The target is sarcosine oxidase subunit gamma from Elioraea.

Target sequence: MEQIETGELAWRLAIEQRSGIETAVLEGTEVSGARLRIMVMPPGGESVLLEVEGLAWPLGEGQNHAVALRLPSGARWPAHLRFVGAETMQVTVPLHGQRLLAGLRAARWVRIEHHEHLLMLTLPPRSAVDALQALATGYRPGGAAASPVAACPG

Starting nanobody, numbered sequentially along the chain: QVQLQESGGGLVQAGGSLRVSCAASGRTSSIYATAWFRQAPGKEREFLAAMTSSGRTFYGDSVRGRFTISRDYAKNSVDLQLDGLRPEDTAVYYCAAFRAVGFGYFSDAYDYWGQGTQVTVSS

All structures and binding outcomes here come from computational predictions of the interface, and none has been measured.

## Mutant 1: position 103

Changing F to K at position 103, in the nanobody's CDR3, is expected to reduce affinity sharply. In the starting design, our reference, F103 rests against target V31 and its backbone forms a hydrogen bond with target T122. The mutant cannot be placed reliably on the target. Trading a hydrophobic ring for a flexible, charged chain may be too costly with the neighboring residues as they are.

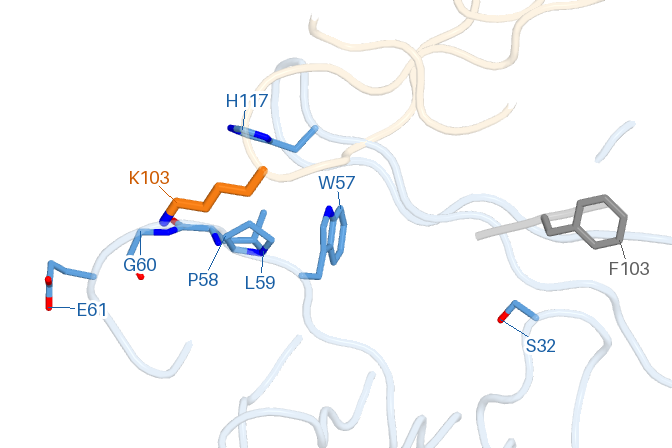
F to K at position 103, overlaid on the reference pose near S32, W57 and E61, with the old side chain gray, the new one orange and target residues blue. The close-ups each come from a single predicted structure, whose polar contacts are dashed; the text counts only contacts that most of the models share.

## Mutant 2: position 108

D to G at position 108 of CDR3 comes out behind in the prediction. The binder's D108 makes a salt bridge with target R108 and a hydrogen bond with target W109. Glycine has no side chain for such interactions and tends to loosen a loop, which could explain why no dependable pose emerges.

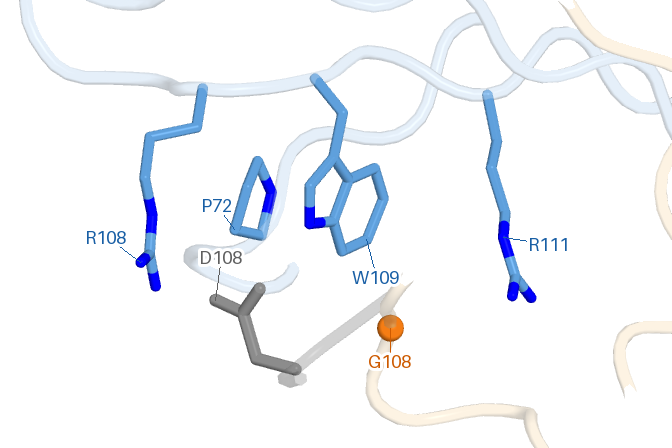
D to G at position 108, overlaid on the reference pose beside target R108, W109 and R111.

## Mutant 3: position 101

V to E at position 101 of CDR3 is strongly disfavored by the calculation. V101 nestles among target L55, W57 and L119, while its backbone pairs with that of target L118 and M120, much as neighboring strands do in a sheet. The mutant's placement is uncertain. A longer, charged side chain probably suits this hydrophobic spot poorly.

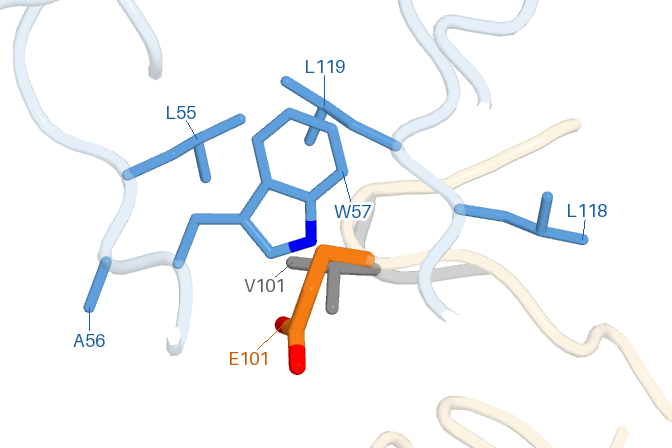
V to E at position 101, with target L55, W57, L118 and L119.

## Mutant 4: positions 56, 98, 101 and 109

With R to S at position 56, F to A at 98, V to E at 101 and A to E at 109, the modelled interface deteriorates greatly. In the reference, R56 of CDR2 only grazes the target, F98 lies against target M120, and A109 fits against target W109 and M120. No reliable pose remains. The glutamate at 101 was already damaging alone, so we learn little about the other mutations.

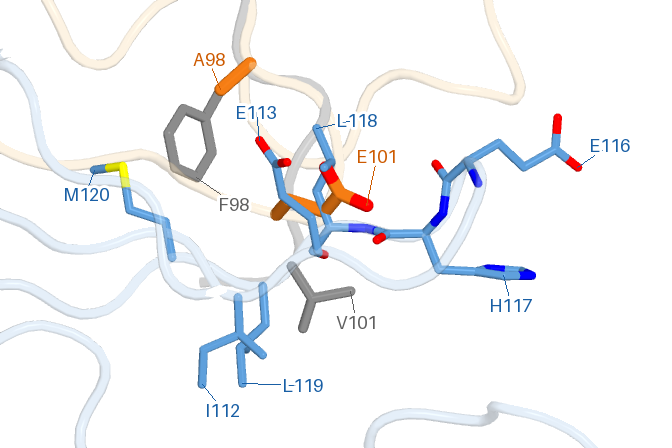
V to E at 101 and F to A at 98, overlaid on the reference pose near target L118, L119 and M120.

## Mutant 5: positions 103, 104, 106 and 108

Combining F to I at position 103, G to A at 104, F to Y at 106 and D to E at 108 is computed to be unfavorable. These fairly conservative CDR3 mutations affect the residues facing target V31, T122, R108 and W109, and they leave the binding mode unresolved. Similar chemistry need not mean similar geometry: glutamate keeps aspartate's charge but holds it farther out. Which mutation matters most is unclear.

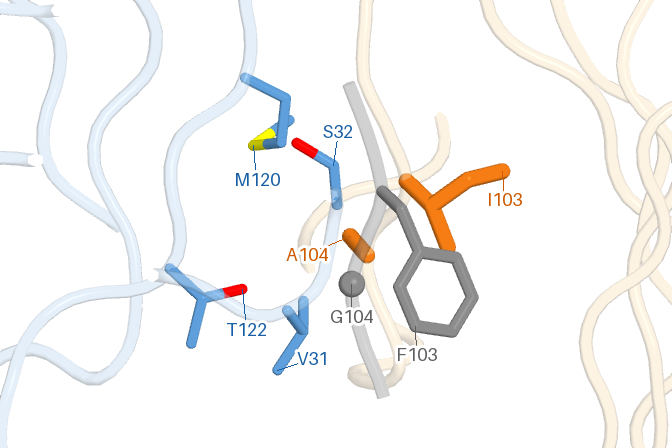
F to I at 103 and G to A at 104, with target V31, S32, M120 and T122.

## Mutant 6: positions 98, 105, 106 and 111

The mutant with F to W at position 98, Y to W at 105, F to I at 106 and D to Y at 111 falls far behind in the prediction. The binder's Y105 hydrogen-bonds to the backbone of target I4 and lies along E5, T6 and V31, while its D111 forms a salt bridge with target R111. Added bulk and the missing charge may both contribute, but there is no trustworthy pose to check.

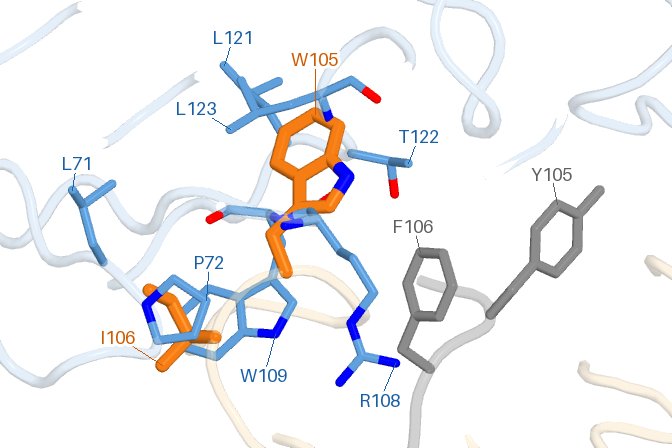
Y to W at 105 and F to I at 106, overlaid on the reference pose near target R108, W109 and T122.

## Mutant 7: positions 56, 105, 106 and 108

R to S at position 56, Y to M at 105, F to V at 106 and D to S at 108 are together expected to reduce affinity substantially. Target R108 loses both the ring of binder F106 and the charge of binder D108, and the mutant finds no convincing placement. That echoes mutant 2, although the aspartate's share is not isolated here.

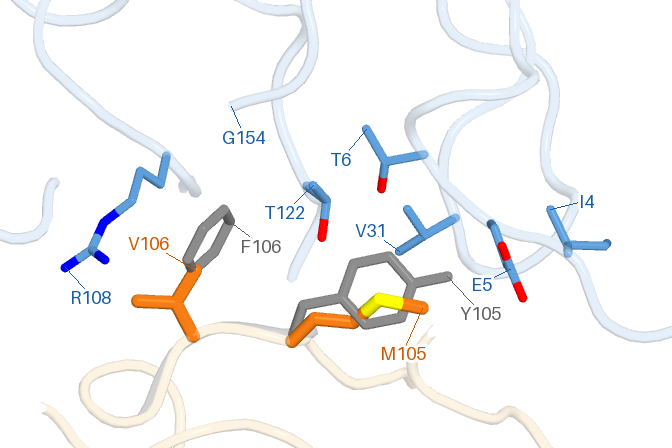
Y to M at 105 and F to V at 106, with target I4, T6, V31 and R108.

## Mutant 8: position 98

With F to L at position 98, in CDR3, the modelled interface improves greatly. Both the old and the new side chain lie against target M120, so the contacts alone do not explain the gain. Leucine stays hydrophobic but is smaller, and may let the loop settle more comfortably beside the methionine. This mutant becomes the reference.

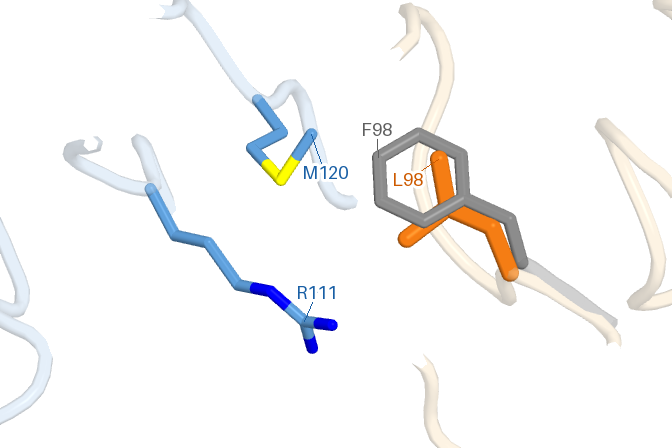
F to L at position 98, with target R111 and M120.

## Mutant 9: positions 99, 102, 109 and 111

R to S at position 99, G to D at 102, A to L at 109 and D to I at 111 prove highly unfavorable in the calculation. In the reference, R99 leans on target L118 and G102 skims target M120. The mutant has no dependable pose. Plausible causes include crowding where the small A109 met target W109 and M120, and losing the salt bridge to target R111.

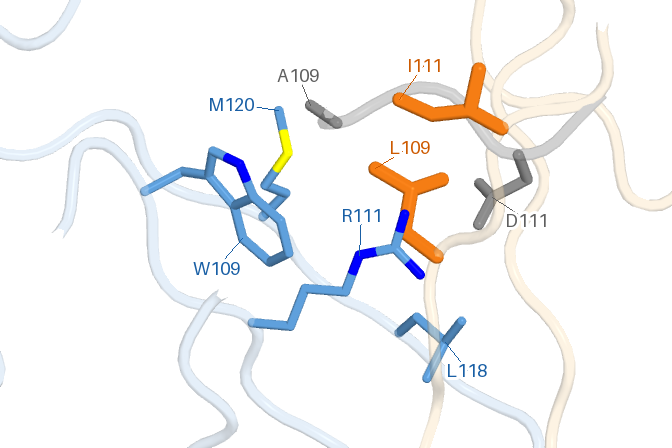
A to L at 109 and D to I at 111, overlaid on the reference pose beside target W109, R111 and M120.

## Mutant 10: positions 59, 100, 101 and 103

The calculation strongly disfavors Y to F at position 59, A to V at 100, V to Y at 101 and F to Y at 103. Y59 of CDR2 has no lasting target contact in this reference, whereas A100 and V101 sit close against target L118 and L119. Enlarging them could disrupt the backbone pairing, though the uncertain pose leaves that an inference.

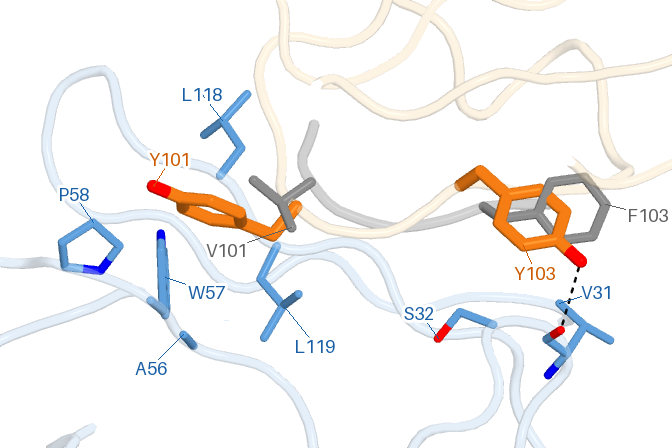
V to Y at 101 and F to Y at 103, with target V31, W57, L118 and L119.

## Mutant 11: positions 59, 99, 103 and 106

Y to F at position 59, R to I at 99, F to Q at 103 and F to V at 106 leave the design well behind in the prediction, by a wide margin. The mutations remove the rings that met target V31, S32 and R108 and alter the side chain against target L118. With no reliable placement, the loss cannot be assigned to any one of them.

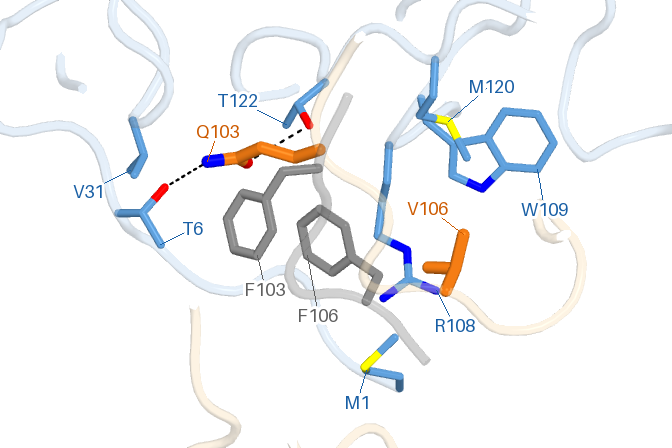
F to Q at 103 and F to V at 106, with target V31, R108, W109 and T122.

## Mutant 12: position 98

L to A at position 98 is expected to reduce affinity. Alanine no longer keeps hold of target M120, and although binder A100 picks up a contact there, it apparently does not compensate. Taken with mutant 8, this suggests a preferred size: leucine reaches the methionine without the bulk of phenylalanine.

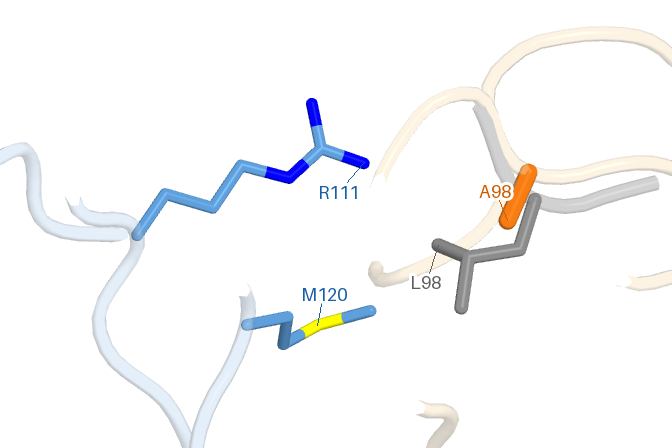
L to A at position 98, with target R111 and M120.

## Mutant 13: positions 34, 58, 103 and 105

The mutant with T to M at position 34, F to Y at 58, F to K at 103 and Y to V at 105 comes out ahead in the prediction. Where F103 lay against target V31 and S32, K103 forms a salt bridge with target E2 and rests on I4 and S32. Its backbone hydrogen bond shifts from target T122 to S32. In CDR2, Y58 settles against target I4, whereas F58 merely brushed V31. V105 makes only light contact, and position 34 in CDR1 stays clear of the target.

Elsewhere, binder Y59, A100 and F106 gain contacts with target M1, R111 and T122, respectively. Binder A100 leaves target L119, and the hydrogen bonds from binder R56 to target S32 and from binder A109 to target R111 disappear.

The same lysine was strongly disfavored in mutant 1, so its effect appears to depend on context. Perhaps the smaller residue at 105 opens a route to target E2, but no mutant tests that. All four mutations join L98 in the new reference.

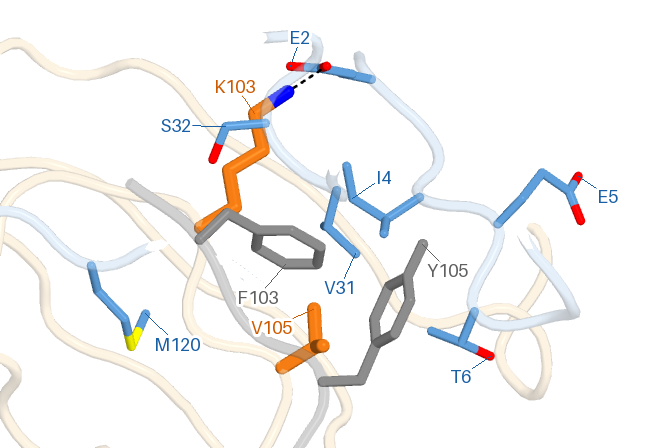
F to K at 103 and Y to V at 105, with target E2, I4, V31 and S32.

## Mutant 14: position 103

On changing K to P at position 103, the modelled interface deteriorates sharply. Proline still touches target S32 but loses the hydrogen bond to it, the contact with I4 and the salt bridge with E2. Farther away, binder R27 in CDR1 loses its salt bridge with target E116 and binder Y59 leaves target M1, while A100 and A109 regain earlier contacts. Proline's lack of charge and its constrained backbone may both matter.

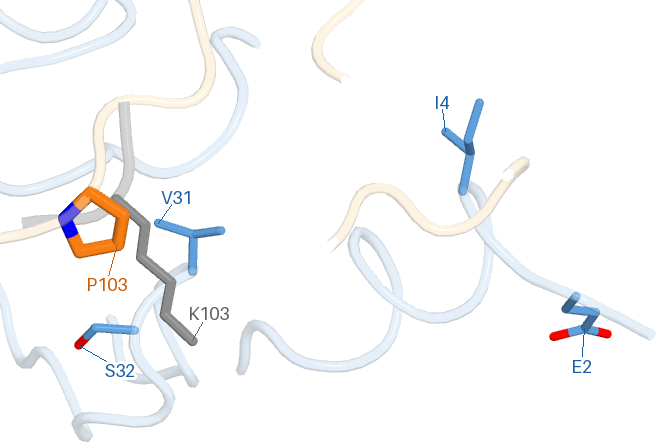
K to P at position 103, with target E2, I4, V31 and S32.

## Mutant 15: positions 27, 100, 103 and 106

R to G at position 27, A to V at 100, K to V at 103 and F to R at 106 are computed to be very unfavorable. They remove the positive partners of target E116 and E2. They also put a positive charge where F106 lay against target R108, W109 and T122, inviting repulsion from that arginine. Any of these could underlie the unresolved pose.

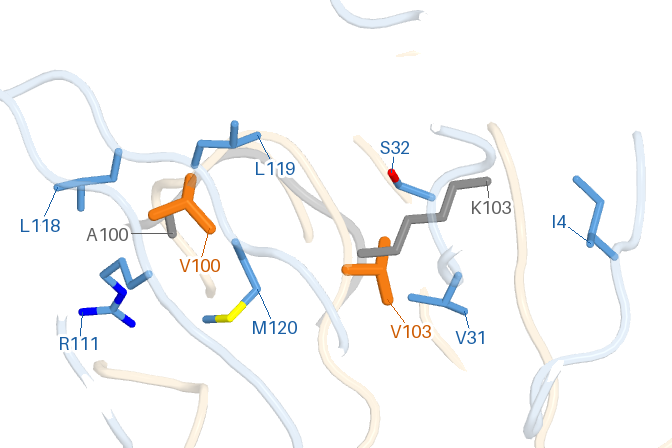
K to V at 103 and A to V at 100, with target I4, S32, R111 and L118.

## Mutant 16: positions 59, 102, 105 and 106

A large loss of affinity is expected from Y to F at position 59, G to R at 102, V to H at 105 and F to P at 106. Y59 now touches target M1, and G102 passes lightly by target S32 and M120. Replacing a flexible glycine and exchanging the ring at 106 for proline could reshape CDR3, but the mutant's placement is too uncertain to tell.

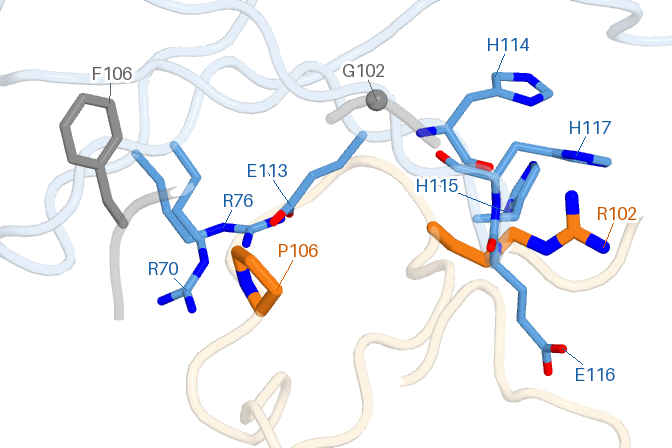
F to P at 106 and G to R at 102, overlaid on the reference pose near target R70, R76 and E113 to H117.

## Mutant 17: positions 58, 100, 101 and 109

Y to F at position 58, A to D at 100, V to E at 101 and A to E at 109 are heavily disfavored by the calculation. Acidic groups replace small nonpolar side chains facing target L118, L119, W109 and M120, and no credible pose results. Despite nearby target R111, this surface probably offers too little to pay for stripping water from those charges.

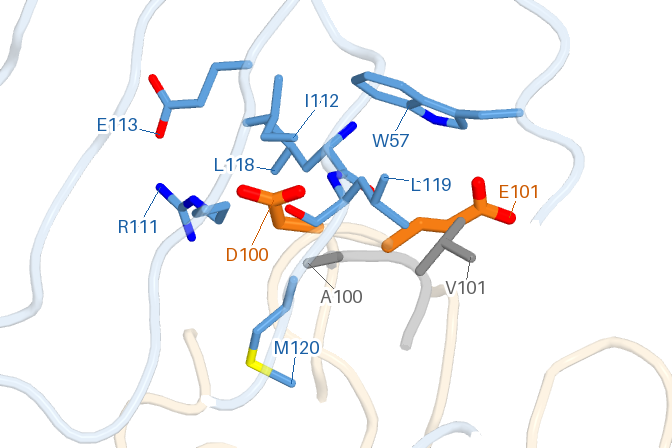
V to E at 101 and A to D at 100, overlaid on the reference pose near target R111, L118, L119 and M120.

## Mutant 18: position 101

V to L at position 101 comes out far behind in the prediction. V101 sits against target L119 and maintains the backbone pairing with L118 and M120, while the leucine mutant cannot be positioned with confidence. Hydrophobicity alone seems insufficient. Valine is compact and branches next to the backbone, which favors a strand shape, and the glutamate, tyrosine and leucine tried here all lack that form.

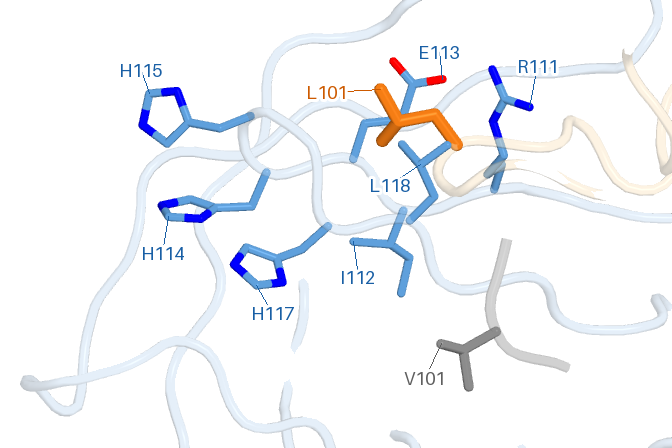
V to L at position 101, overlaid on the reference pose near target R111, H117 and L118.

## What the predictions favor

The best design overall is mutant 13, which has a confidently modelled interface and is predicted to bind far better than the start. It carries T to M at position 34, F to Y at 58, F to L at 98, F to K at 103 and Y to V at 105.

Final sequence: QVQLQESGGGLVQAGGSLRVSCAASGRTSSIYAMAWFRQAPGKEREFLAAMTSSGRTYYGDSVRGRFTISRDYAKNSVDLQLDGLRPEDTAVYYCAALRAVGKGVFSDAYDYWGQGTQVTVSS

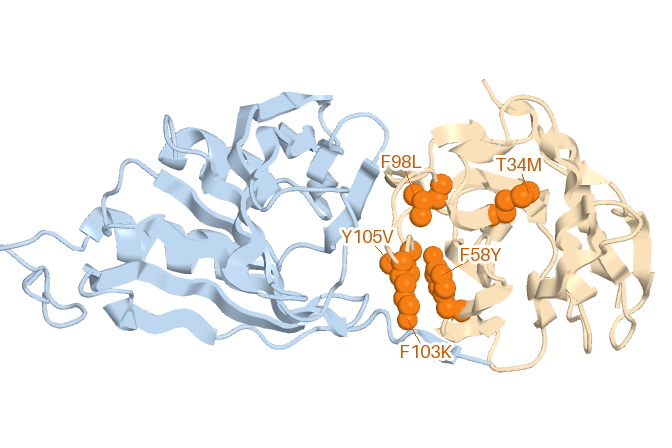
The whole final complex, with the target pale blue, the binder pale orange and side chains that differ from the start as orange spheres.

The predictions favor a CDR3 that pairs its backbone with the target strand at L118 to M120. Single mutations support valine at binder position 101 and a medium-sized hydrophobic residue, leucine, at 98. They also support aspartate at 108, facing target R108 and W109. Lysine at 103 reaches target E2, but is favored only in the company of the other final mutations.

Evidence is less direct for the remaining binder positions, which changed only in groups. The best model has small residues at 100, 102 and 109, an aromatic ring at 106, and tyrosines at 58 and 59 against the target's N-terminus. It also pairs binder D111 with target R111, and binder R27 with target E116.

The calculations argue against charge or extra bulk at binder position 101, shrinking 98 to alanine, proline at 103 and removing the acid at 108. They favor close-fitting nonpolar side chains along the target strand, with charges placed where an opposite charge is within reach.